# Nanobody substitutions against an EfeO-type cupredoxin-like protein

The target is an EfeO-type cupredoxin-like domain-containing protein from the Bacteroidota/Chlorobiota group.

Target sequence (possibly one domain of the protein): MTPEDGAGHGVTMQDGVQVVEITAGASGYEPGQITLQAGVPARLIFTRTTPSACLEQVMIPDFGIEATDLPMNEPVVIEFTPTEAGTFSFICGMNMQHGTLVVQS

Starting nanobody, numbered sequentially along the chain: QVQLVESGGGLVQAGGSLRLSCVVSGSISSNYVMGWYRQAPGKQRELVAAIASDGATRYVDSVKGRFTISKDNAKKTVYLQMNSLKPEDTADYFCNLEDLYNLDYQVWGQGTQVTVSS

A model of the two together, with the target as the first chain:
């Protein structure tokens, strides 16, 4: 069964931007998998809710997003346009927690 | 079941050095982060440095270049080498272990006091 794509994973469209809220919490990233459309600007809003040292930063290396601090309980906005379809990762600052970023054409 | 025992704190003059040790007893997972935190009177506990099971490290900006975190897997020990100490580094220093398979599971040591006199 093909999933209904990433539309059910908390992605909403706002003025042509793919907006996703992500919690960095006790179980890692929630949602742990995000599906985005290639060529459409994305806005990922991270909020850390755990004192984990690993989750204090997030990176998306394949899209040039360097380590970005996630202060406790404060939303942090990361924006980029995914230009290439594929399966990529967003990772914590120490590369010990991973989320999946699926980009569709 | 996991216990953390800190040692190496004490009184030191500004500009001096101390090496803190944190010995782990019990079984720990293969995926972890260990760190040193500090708490000065009237302040919140803050991260100082962390080291992951694969050796990756992280430091708070105020200690970069002065403090070095390291580990000895055979001795199940994590170290904090503190150089060029300042009075502002005076605090109770706590060792922490975070299990990356269950991020709510964190273990704390009882702390070791570092006092830096001018």
């Amino acid at each position: 069964m093909t999933p209904e794509d990433g539309a059910g994973h908390g992605v909403t469209m706002q003025d042509g931007v793919q907006v996703v809220e992500i919690t960095a919490g006790a179980s890692g990233y929630e949602p742990g998998q995000i599906t985005l459309q290639a060529g459409v600007p994305a806005r990922l809003i991270f909020t850390r809710t755990t004192p984990s040292a690993c989750l204090e930063q997030v990176m998306i290396p394949d899209f040039g997003i360097e380590a970005t601090d996630l202060p406790m309980n404060e939303p942090v906005v990361i924006e980029f346009t995914p230009t290439e379809a594929g399966t990529f990762s967003f990772i914590c600052g120490m590369n010990m927690q991973h989320g999946t970023l699926v980009v569709q054409s | 079941q996991v216990q953390l025992v800190e040692s190496g704190g004490g009184l030191v003059q500004a500009g001096g050095s101390l090496r803190l040790s944190c010995v782990v007893s019990g079984s720990i997972s293969s995926n972890y982060v260990m760190g040193w935190y500090r708490q000065a009177p009237g302040k919140q506990r803050e991260l100082v440095a962390a080291i992951a099971s694969d050796g990756a490290t992280r430091y708070v900006d105020s200690v970069k270049g002065r403090f070095t975190i390291s580990k000895d897997n055979a001795k199940k020990t994590v170290y904090l080498q503190m150089n060029s100490l300042k009075p502002e580094d005076t605090a109770d220093y706590f060792c922490n272990l975070e299990d990356l398979y269950n991020l709510d599971y964190q273990v704390w040591g009882q702390g070791t006091q570092v006092t830096v006199s001018s």

Every structure and binding outcome here comes from calculation, and none from experiment.

## Candidate 1: Leu100Pro

Leu100 lies in CDR3 of the starting nanobody, which serves as the parent, the best design so far. It has no assignable contacts because the complex cannot be modelled reliably.

The predicted effect of proline is neutral, and the parent stays. Proline restricts the backbone and removes an amide hydrogen, but the binding mode remains too uncertain to show whether that matters.

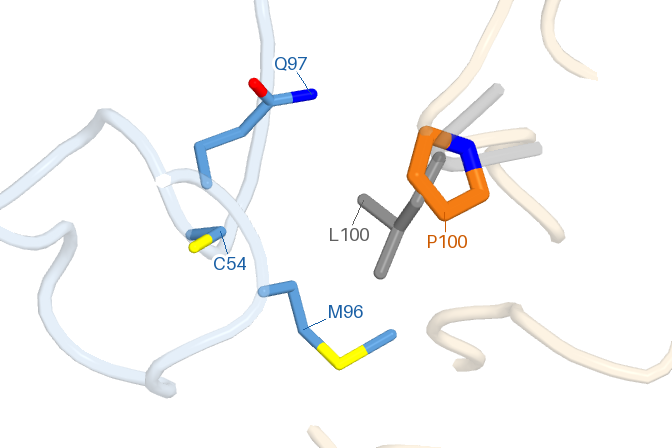
Leu100Pro near target Cys54, Met96 and Gln97, with the old side chain in gray, the new one in orange and target residues in blue. The close-ups each come from a single predicted structure, whose polar contacts are dashed; the text goes by what most predictions agree on, which may be fewer bonds.

## Candidate 2: Thr57Ser

This substitution removes a methyl group from Thr57 in CDR2, whose partners are likewise unknown.

Serine is predicted to be tolerated but brings no gain, so it is not kept. The nanobody still has no dependable position on the target.

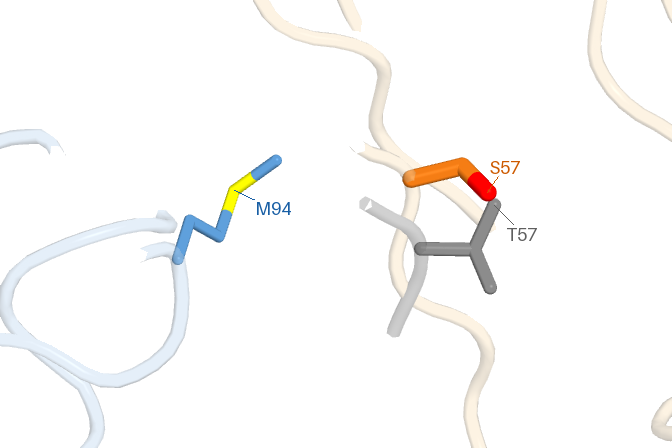
Thr57Ser beside target Met94.

## Candidate 3: Asn31Leu

Polar Asn31 in CDR1, also without defined contacts, becomes a hydrophobic leucine.

The calculation neither favors nor disfavors it, and the parent is unchanged. Placement remains uncertain, so the result says little about this position's preferences.

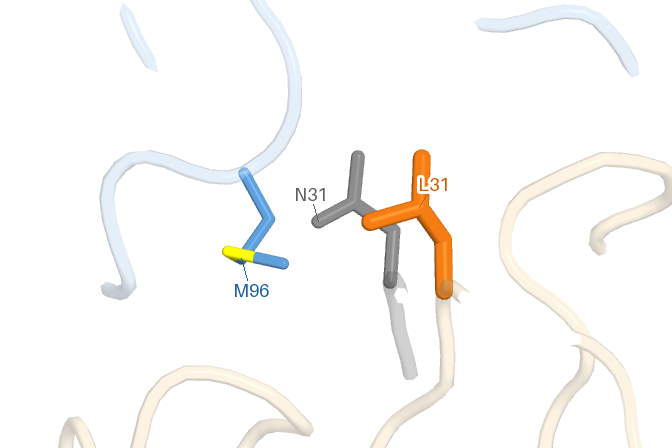
Asn31Leu beside target Met96.

## Candidate 4: Asp54Asn

Asp54 in CDR2 has no established partner. Asparagine keeps its shape while removing its negative charge.

The predicted effect is positive, and this candidate becomes the parent. A credible binding mode now emerges, with Asn54 hydrogen-bonded to the backbone of target Met94 and resting against target Met96. A neutral amide can donate a hydrogen bond to a backbone carbonyl, which a carboxylate cannot, and it is probably easier to bury beside methionines.

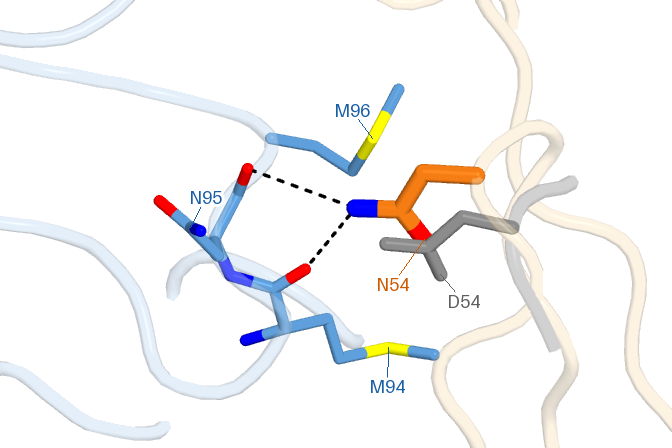
Asp54Asn with target Met94, Asn95 and Met96.

## Candidate 5: Glu98Arg

This substitution reverses a charge in CDR3. Glu98 lies against target Ser52 and hydrogen-bonds both to that residue and to the backbone of target Ala53.

Arginine is strongly disfavored by the calculation and is dropped. The complex can no longer be placed with confidence. Glutamate probably anchors the interface by accepting hydrogen bonds from this target loop, a role that the longer, hydrogen-donating arginine cannot fill.

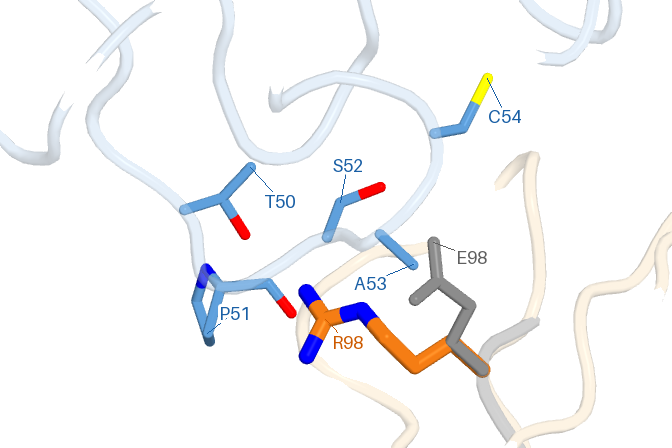
Glu98Arg laid onto the parent's pose, with target Thr50, Pro51, Ser52, Ala53 and Cys54.

## Candidate 6: Gln106His

Gln106 in CDR3 touches target Pro51 and forms a hydrogen bond with its backbone.

Histidine is predicted to be advantageous and is carried forward. It keeps the contact with Pro51, although the hydrogen bond is absent in this model, and binder Val33 gains contact with target Met96. A flat imidazole may sit better against the proline ring than a flexible glutamine does.

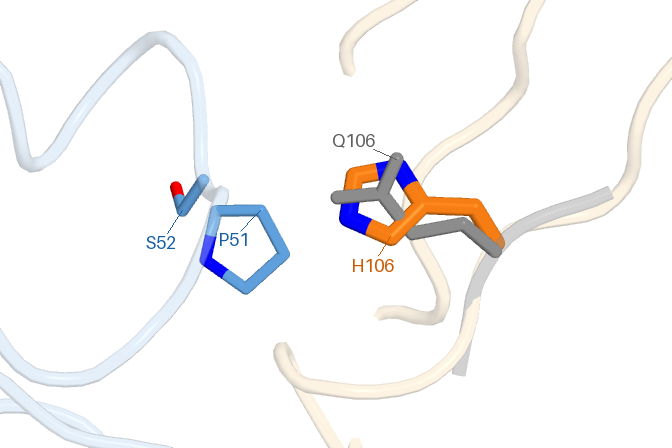
Gln106His with target Pro51 and Ser52.

## Candidate 7: Asn31Thr, Asn54Asp and Arg58His

In the parent, Asn31 of CDR1 touches target Met96, while Asn54 of CDR2 touches Met96 and bonds to the target Met94 backbone. Arg58, also in CDR2, forms a salt bridge with target Glu56 and lies against target Gln57 and Met94.

Together the substitutions have a strongly negative predicted effect, and none is kept. Thr31 and Asp54 make no lasting contact, His58 retains only Met94, and binder Ala56 loses Met94. Restoring Asp54 undoes an earlier gain, and histidine lacks arginine's reach and dependable charge. Both are plausible causes, but the individual contributions cannot be separated.

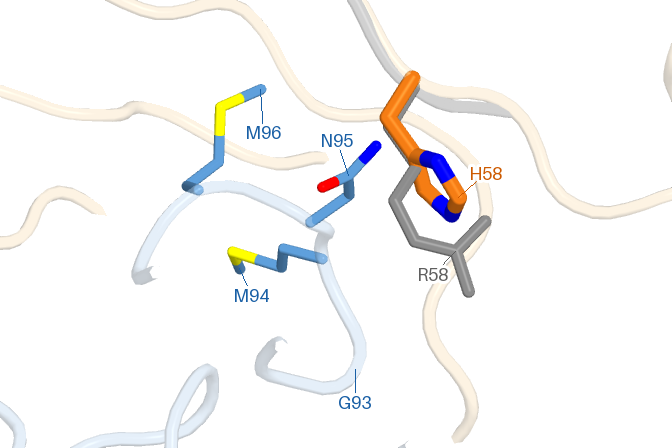
Arg58His with the old binder laid onto the new pose, near target Gly93, Met94, Asn95 and Met96.

## Candidate 8: Leu103Ser

Leu103 in CDR3 contacts target Ala26, Ser52, Leu55 and Gln97. Its backbone hydrogen-bonds to the Ala26 backbone and to target Thr50.

The calculation favors serine, which joins the parent. Ser103 preserves the backbone bonds while touching only Ala26 and Thr50. Binder Arg58 gains a hydrogen bond to the target Ala53 backbone, whereas binder Val33 and Leu47 lose contact with target Met96 and Ala53, respectively. The backbone bonds seem to matter more than hydrophobic bulk here, and a smaller side chain may let the loop settle more comfortably.

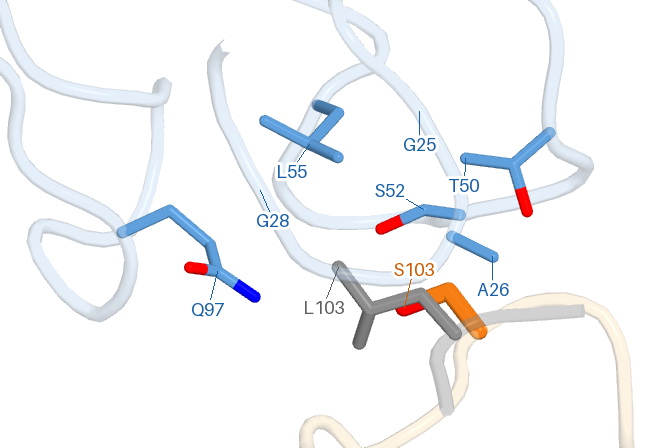
Leu103Ser among target Gly25, Ala26, Gly28, Thr50, Ser52, Leu55 and Gln97.

## Candidate 9: Asn31Arg

Asn31 in CDR1 rests against target Met96 without a hydrogen bond.

Arginine has a positive predicted effect and is retained. It keeps that contact and adds hydrogen bonds to the Met96 backbone and to target Gln97. Binder Asn54 also gains a bond to the target Asn95 backbone. Arginine's length probably lets it run along the methionine and still reach polar partners.

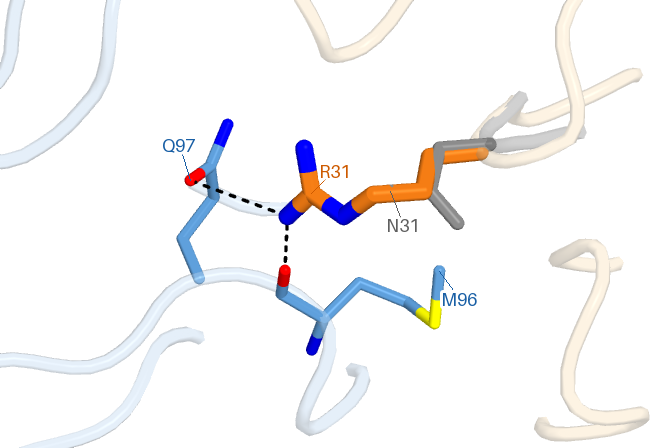
Asn31Arg with target Met96 and Gln97.

## Candidate 10: Leu100Ile

Leu100 in CDR3 touches target Met96, and its backbone hydrogen-bonds to target Gln97.

Isoleucine is predicted to be damaging, so the parent stands. Ile100 keeps both interactions and also leans on Gln97. Nearby, binder Ser103 gains a hydrogen bond to the target Ala26 backbone but loses its close fit against Ala26 and target Thr50. Branching next to the backbone may shift CDR3, though these mixed changes do not clearly explain the result.

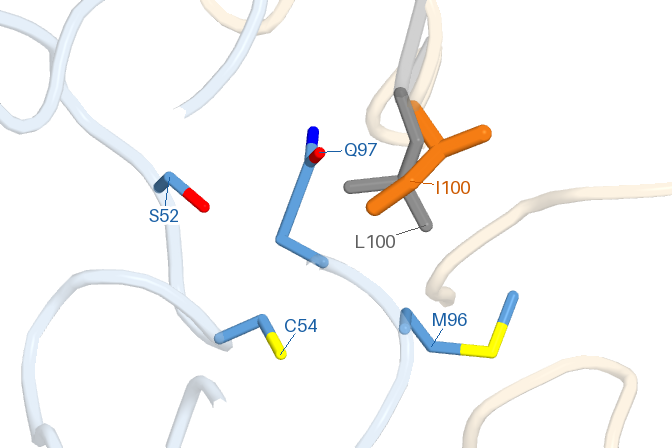
Leu100Ile with target Ser52, Cys54, Met96 and Gln97.

## Candidate 11: Arg31Ile

Arg31 lies along target Met96 and hydrogen-bonds to its backbone and to target Gln97.

The predicted effect is negative, and arginine stays. Ile31 still touches Met96 but cannot make the side-chain hydrogen bonds. This suggests that arginine's advantage comes from its polar tip and that hydrophobic contact alone is worth less.

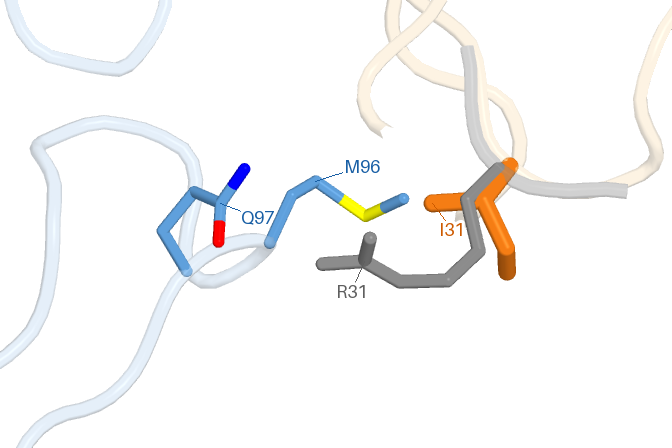
Arg31Ile with target Met96 and Gln97.

## Candidate 12: Ser103Ile

Ser103 fits against target Ala26 and Thr50, and its backbone hydrogen-bonds to each.

Isoleucine is predicted to be severely damaging and is discarded. It touches Ala26, Thr50 and target Leu55, but the backbone bonds disappear. So do the bonds from binder Arg58 to the target Ala53 backbone and from the binder Asp104 backbone to Thr50. Equally large leucine allowed the backbone bonds at position 103, so the likely problem is bulk combined with branching close to the main chain.

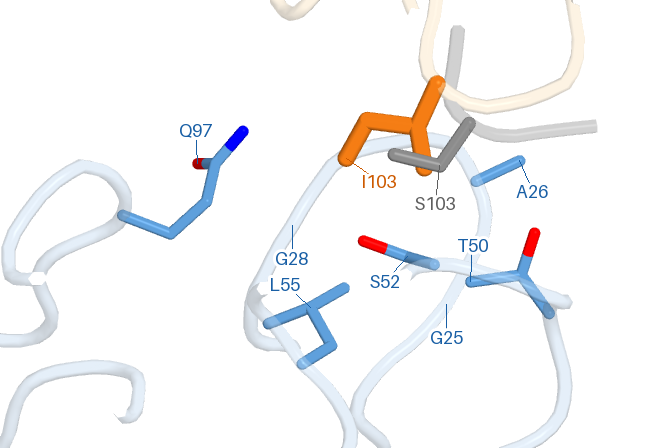
Ser103Ile among target Gly25, Ala26, Gly28, Thr50, Ser52, Leu55 and Gln97.

## Candidate 13: Val33Ile, Ala52Gly and Leu100Gln

Binder Val33 in CDR1 touches target Met94, and binder Ala52 in CDR2 touches target Met94 and Met96. Leu100 contacts Met96 and bonds through its backbone to target Gln97.

The combination is predicted to be tolerated, with no net benefit, and the parent remains. Ile33 spreads across target Ala53, Cys54, Met94 and Met96. Gln100 keeps leucine's interactions and adds a side-chain hydrogen bond to Gln97, while Gly52 only grazes the methionines.

Elsewhere, binder Ser103 trades its close fit against target Ala26 and Thr50 for additional hydrogen bonds to them, and binder Arg31 no longer lies along Met96. Gains and losses may cancel.

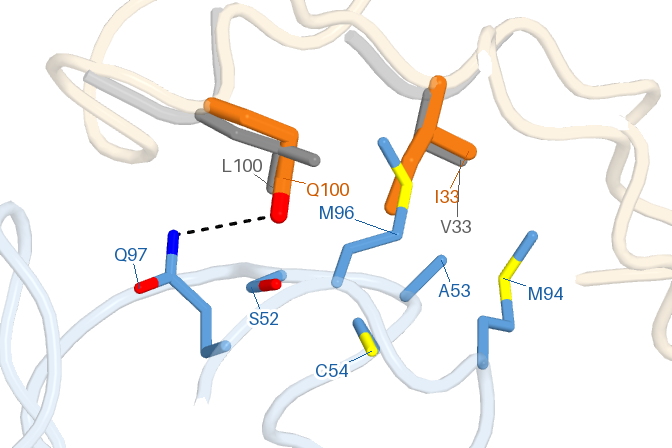
Leu100Gln and Val33Ile with target Ser52, Ala53, Cys54, Met94, Met96 and Gln97.

## Candidate 14: Val33Ile, Leu100Gln and Ser103Thr

The parent's Val33 touches target Met94, and its Leu100 engages target Met96 and Gln97. Ser103 sits against target Ala26 and Thr50, bonding to both through its backbone.

This set is favored by the calculation and becomes the parent. Ile33 again covers target Ala53, Cys54 and both methionines, and Gln100 again adds its bond to Gln97. Thr103 keeps the backbone bonds, uses its hydroxyl to bond to Thr50 and the Ala26 backbone, and touches target Ser52. Binder Arg31 stops lying along Met96, binder Ala52 loses Met94, and the binder Asp104 backbone loses its bond to Thr50.

Threonine branches like isoleucine but is smaller and polar, which may explain why it fits. Compared with candidate 13, this design both keeps Ala52 and adds Thr103, so no single substitution can take the credit.

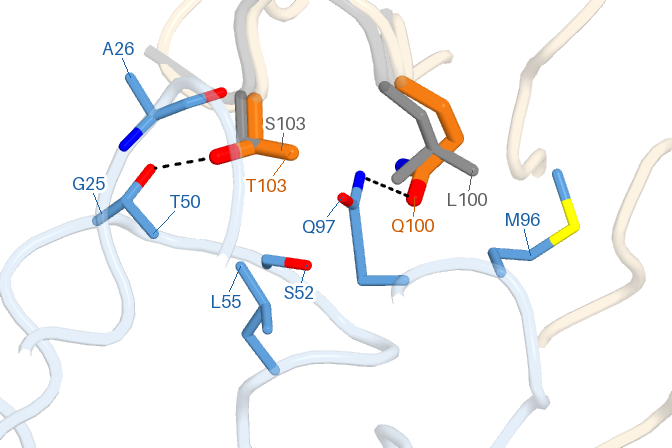
Ser103Thr and Leu100Gln with target Gly25, Ala26, Thr50, Ser52, Leu55, Met96 and Gln97.

## Candidate 15: Ala56Gly

Binder Ala56 in CDR2 rests against target Met94.

Removing its methyl group has a neutral predicted effect, and alanine is kept. Gly56 hardly reaches Met94, which suggests that this contact contributes little.

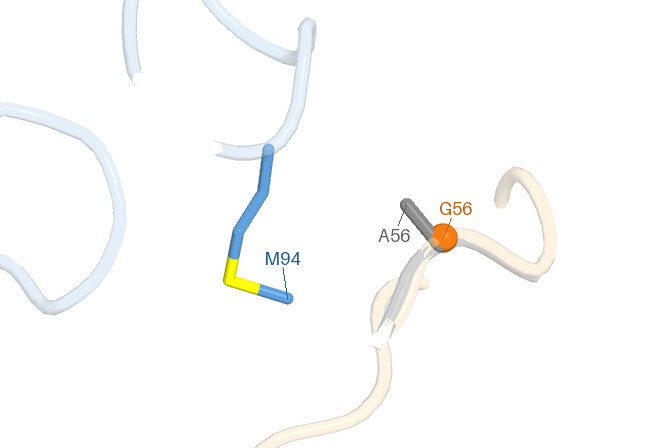
Ala56Gly beside target Met94.

## Candidate 16: His106Tyr

In the current parent, His106 lies against target Pro51 and also hydrogen-bonds to its backbone.

The calculation strongly disfavors tyrosine, so histidine remains. Tyr106 touches Pro51 without the hydrogen bond, and binder Ile33 loses target Ala53. Histidine was favored earlier even without that bond, so the larger ring may also be displacing the nanobody.

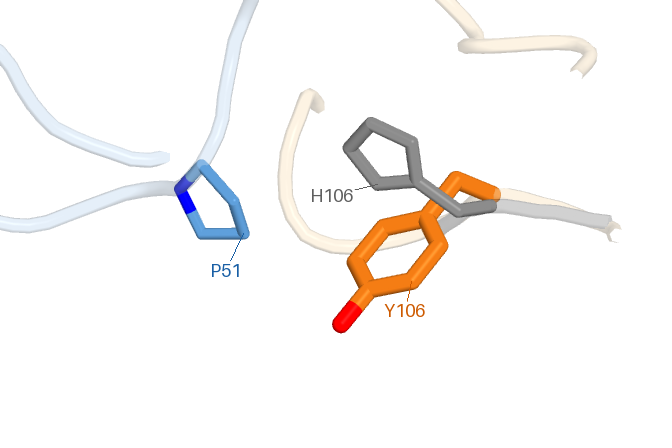
His106Tyr beside target Pro51.

## Candidate 17: Ser53Val

Binder Ser53 in CDR2 makes only glancing contact with target Met96.

The predicted effect of valine is strongly negative, and it is not adopted. Val53 presses against Met96, but binder Asn54 loses its bond to the target Asn95 backbone and binder Ile33 loses target Ala53. The branched side chain probably gains its contact by pushing its neighbors out of position.

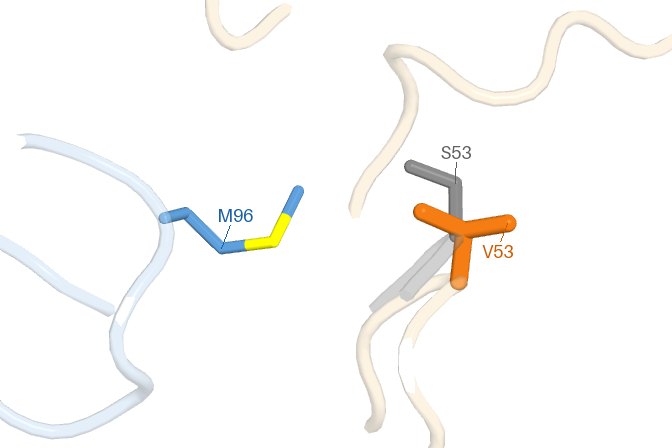
Ser53Val beside target Met96.

## Candidate 18: Ile33Phe

Ile33 in CDR1 sits against target Ala53, Cys54, Met94 and Met96.

Phenylalanine is predicted to be highly damaging, leaving the parent in place. The ring keeps these contacts except for Ala53. In CDR2, Asn54 loses its bonds to the target Met94 and Asn95 backbones, and Ala56 loses Met94.

CDR3 gains some interactions: Gln100 bonds to the target Met96 backbone, Thr103 rests against target Thr50, and the Asp104 backbone bonds to Thr50. These do not appear to compensate for an oversized ring that probably wedges CDR2 away.

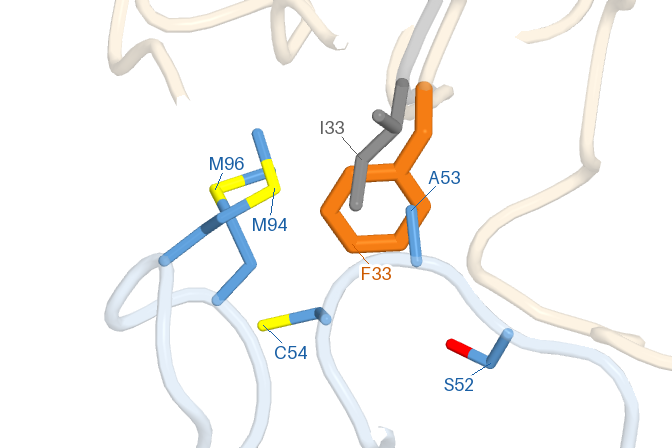
Ile33Phe with target Ser52, Ala53, Cys54, Met94 and Met96.

## Candidate 19: Asn102Gly

Asn102 in CDR3 only brushes target Ala26.

Glycine is heavily disfavored by the calculation and is not kept. Gly102 makes faint contact with target Ser27, and framework residue Leu47 now touches target Ala53 and Glu56. Meanwhile, binder Ile33 loses Ala53, binder Asn54 loses its bond to the target Asn95 backbone, and the binder Gln100 backbone loses its bond to target Gln97. Direct contacts at position 102 do not explain such a large effect. Asparagine may instead help hold CDR3 in a shape that flexible glycine does not maintain.

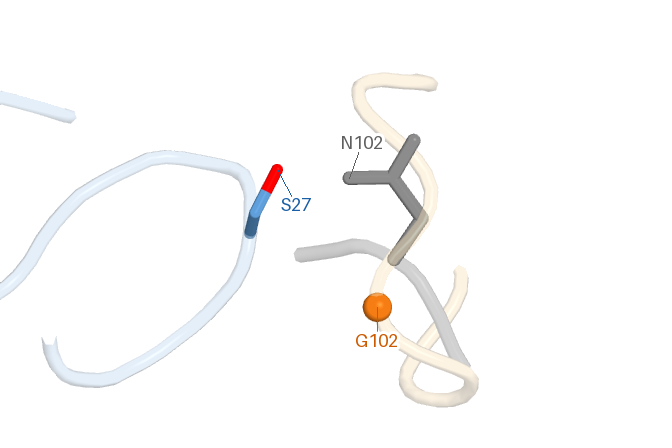
Asn102Gly with the old binder laid onto the new pose, beside target Ser27.

## Final design

Candidate 14 is the best design overall, carrying Asn31Arg, Val33Ile, Asp54Asn, Leu100Gln, Leu103Thr and Gln106His relative to the start. Its predicted binding is far better than the starting nanobody's, and its interface is modelled with confidence.

Final sequence: QVQLVESGGGLVQAGGSLRLSCVVSGSISSRYIMGWYRQAPGKQRELVAAIASNGATRYVDSVKGRFTISKDNAKKTVYLQMNSLKPEDTADYFCNLEDQYNTDYHVWGQGTQVTVSS

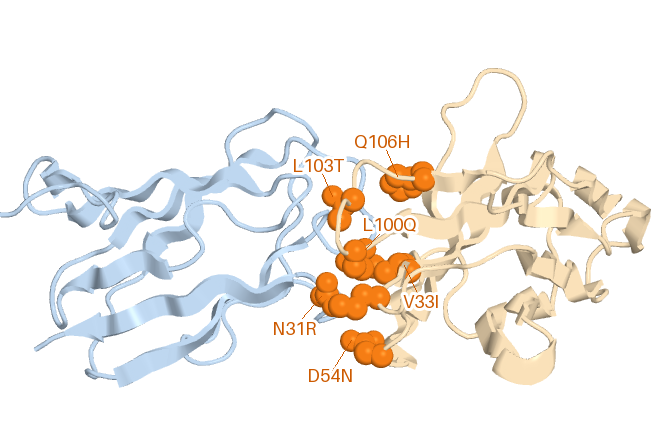
The final complex, with the target in pale blue, the binder in pale orange and side chains that differ from the start as orange spheres.

## What the predictions favor against this target

Around target Met94 and Met96, the predictions favor modest hydrophobic side chains flanked by hydrogen-bond donors. Binder Ile33 covers both methionines, supported by alanines at binder positions 50, 52 and 56, the last of which can become glycine at no evident cost. Binder position 54 prefers neutral asparagine, which bonds to the target Met94 and Asn95 backbones, and position 31 prefers a long donor that reaches the Met96 backbone.

Along the target loop from Thr50 to Glu56, the favored design relies on polar anchors. Binder Glu98 bonds to target Ser52 and Ala53, Arg58 pairs with target Glu56, and His106 fits against target Pro51. Binder position 103 suits a small serine or threonine that preserves backbone bonds to target Ala26 and Thr50, with binder Asp104 engaging the same residues. Binder Gln100 bonds to target Gln97, although its benefit, like that of Ile33 and Thr103, is seen only in combination.

The predictions disfavor larger aromatic rings at binder positions 33 and 106, isoleucine at 31, 100 or 103, valine at 53, aspartate at 54, arginine at 98 and glycine at 102. Extra hydrophobic contact is generally a poor trade on this surface when it costs hydrogen bonds to the backbone of the target's loops.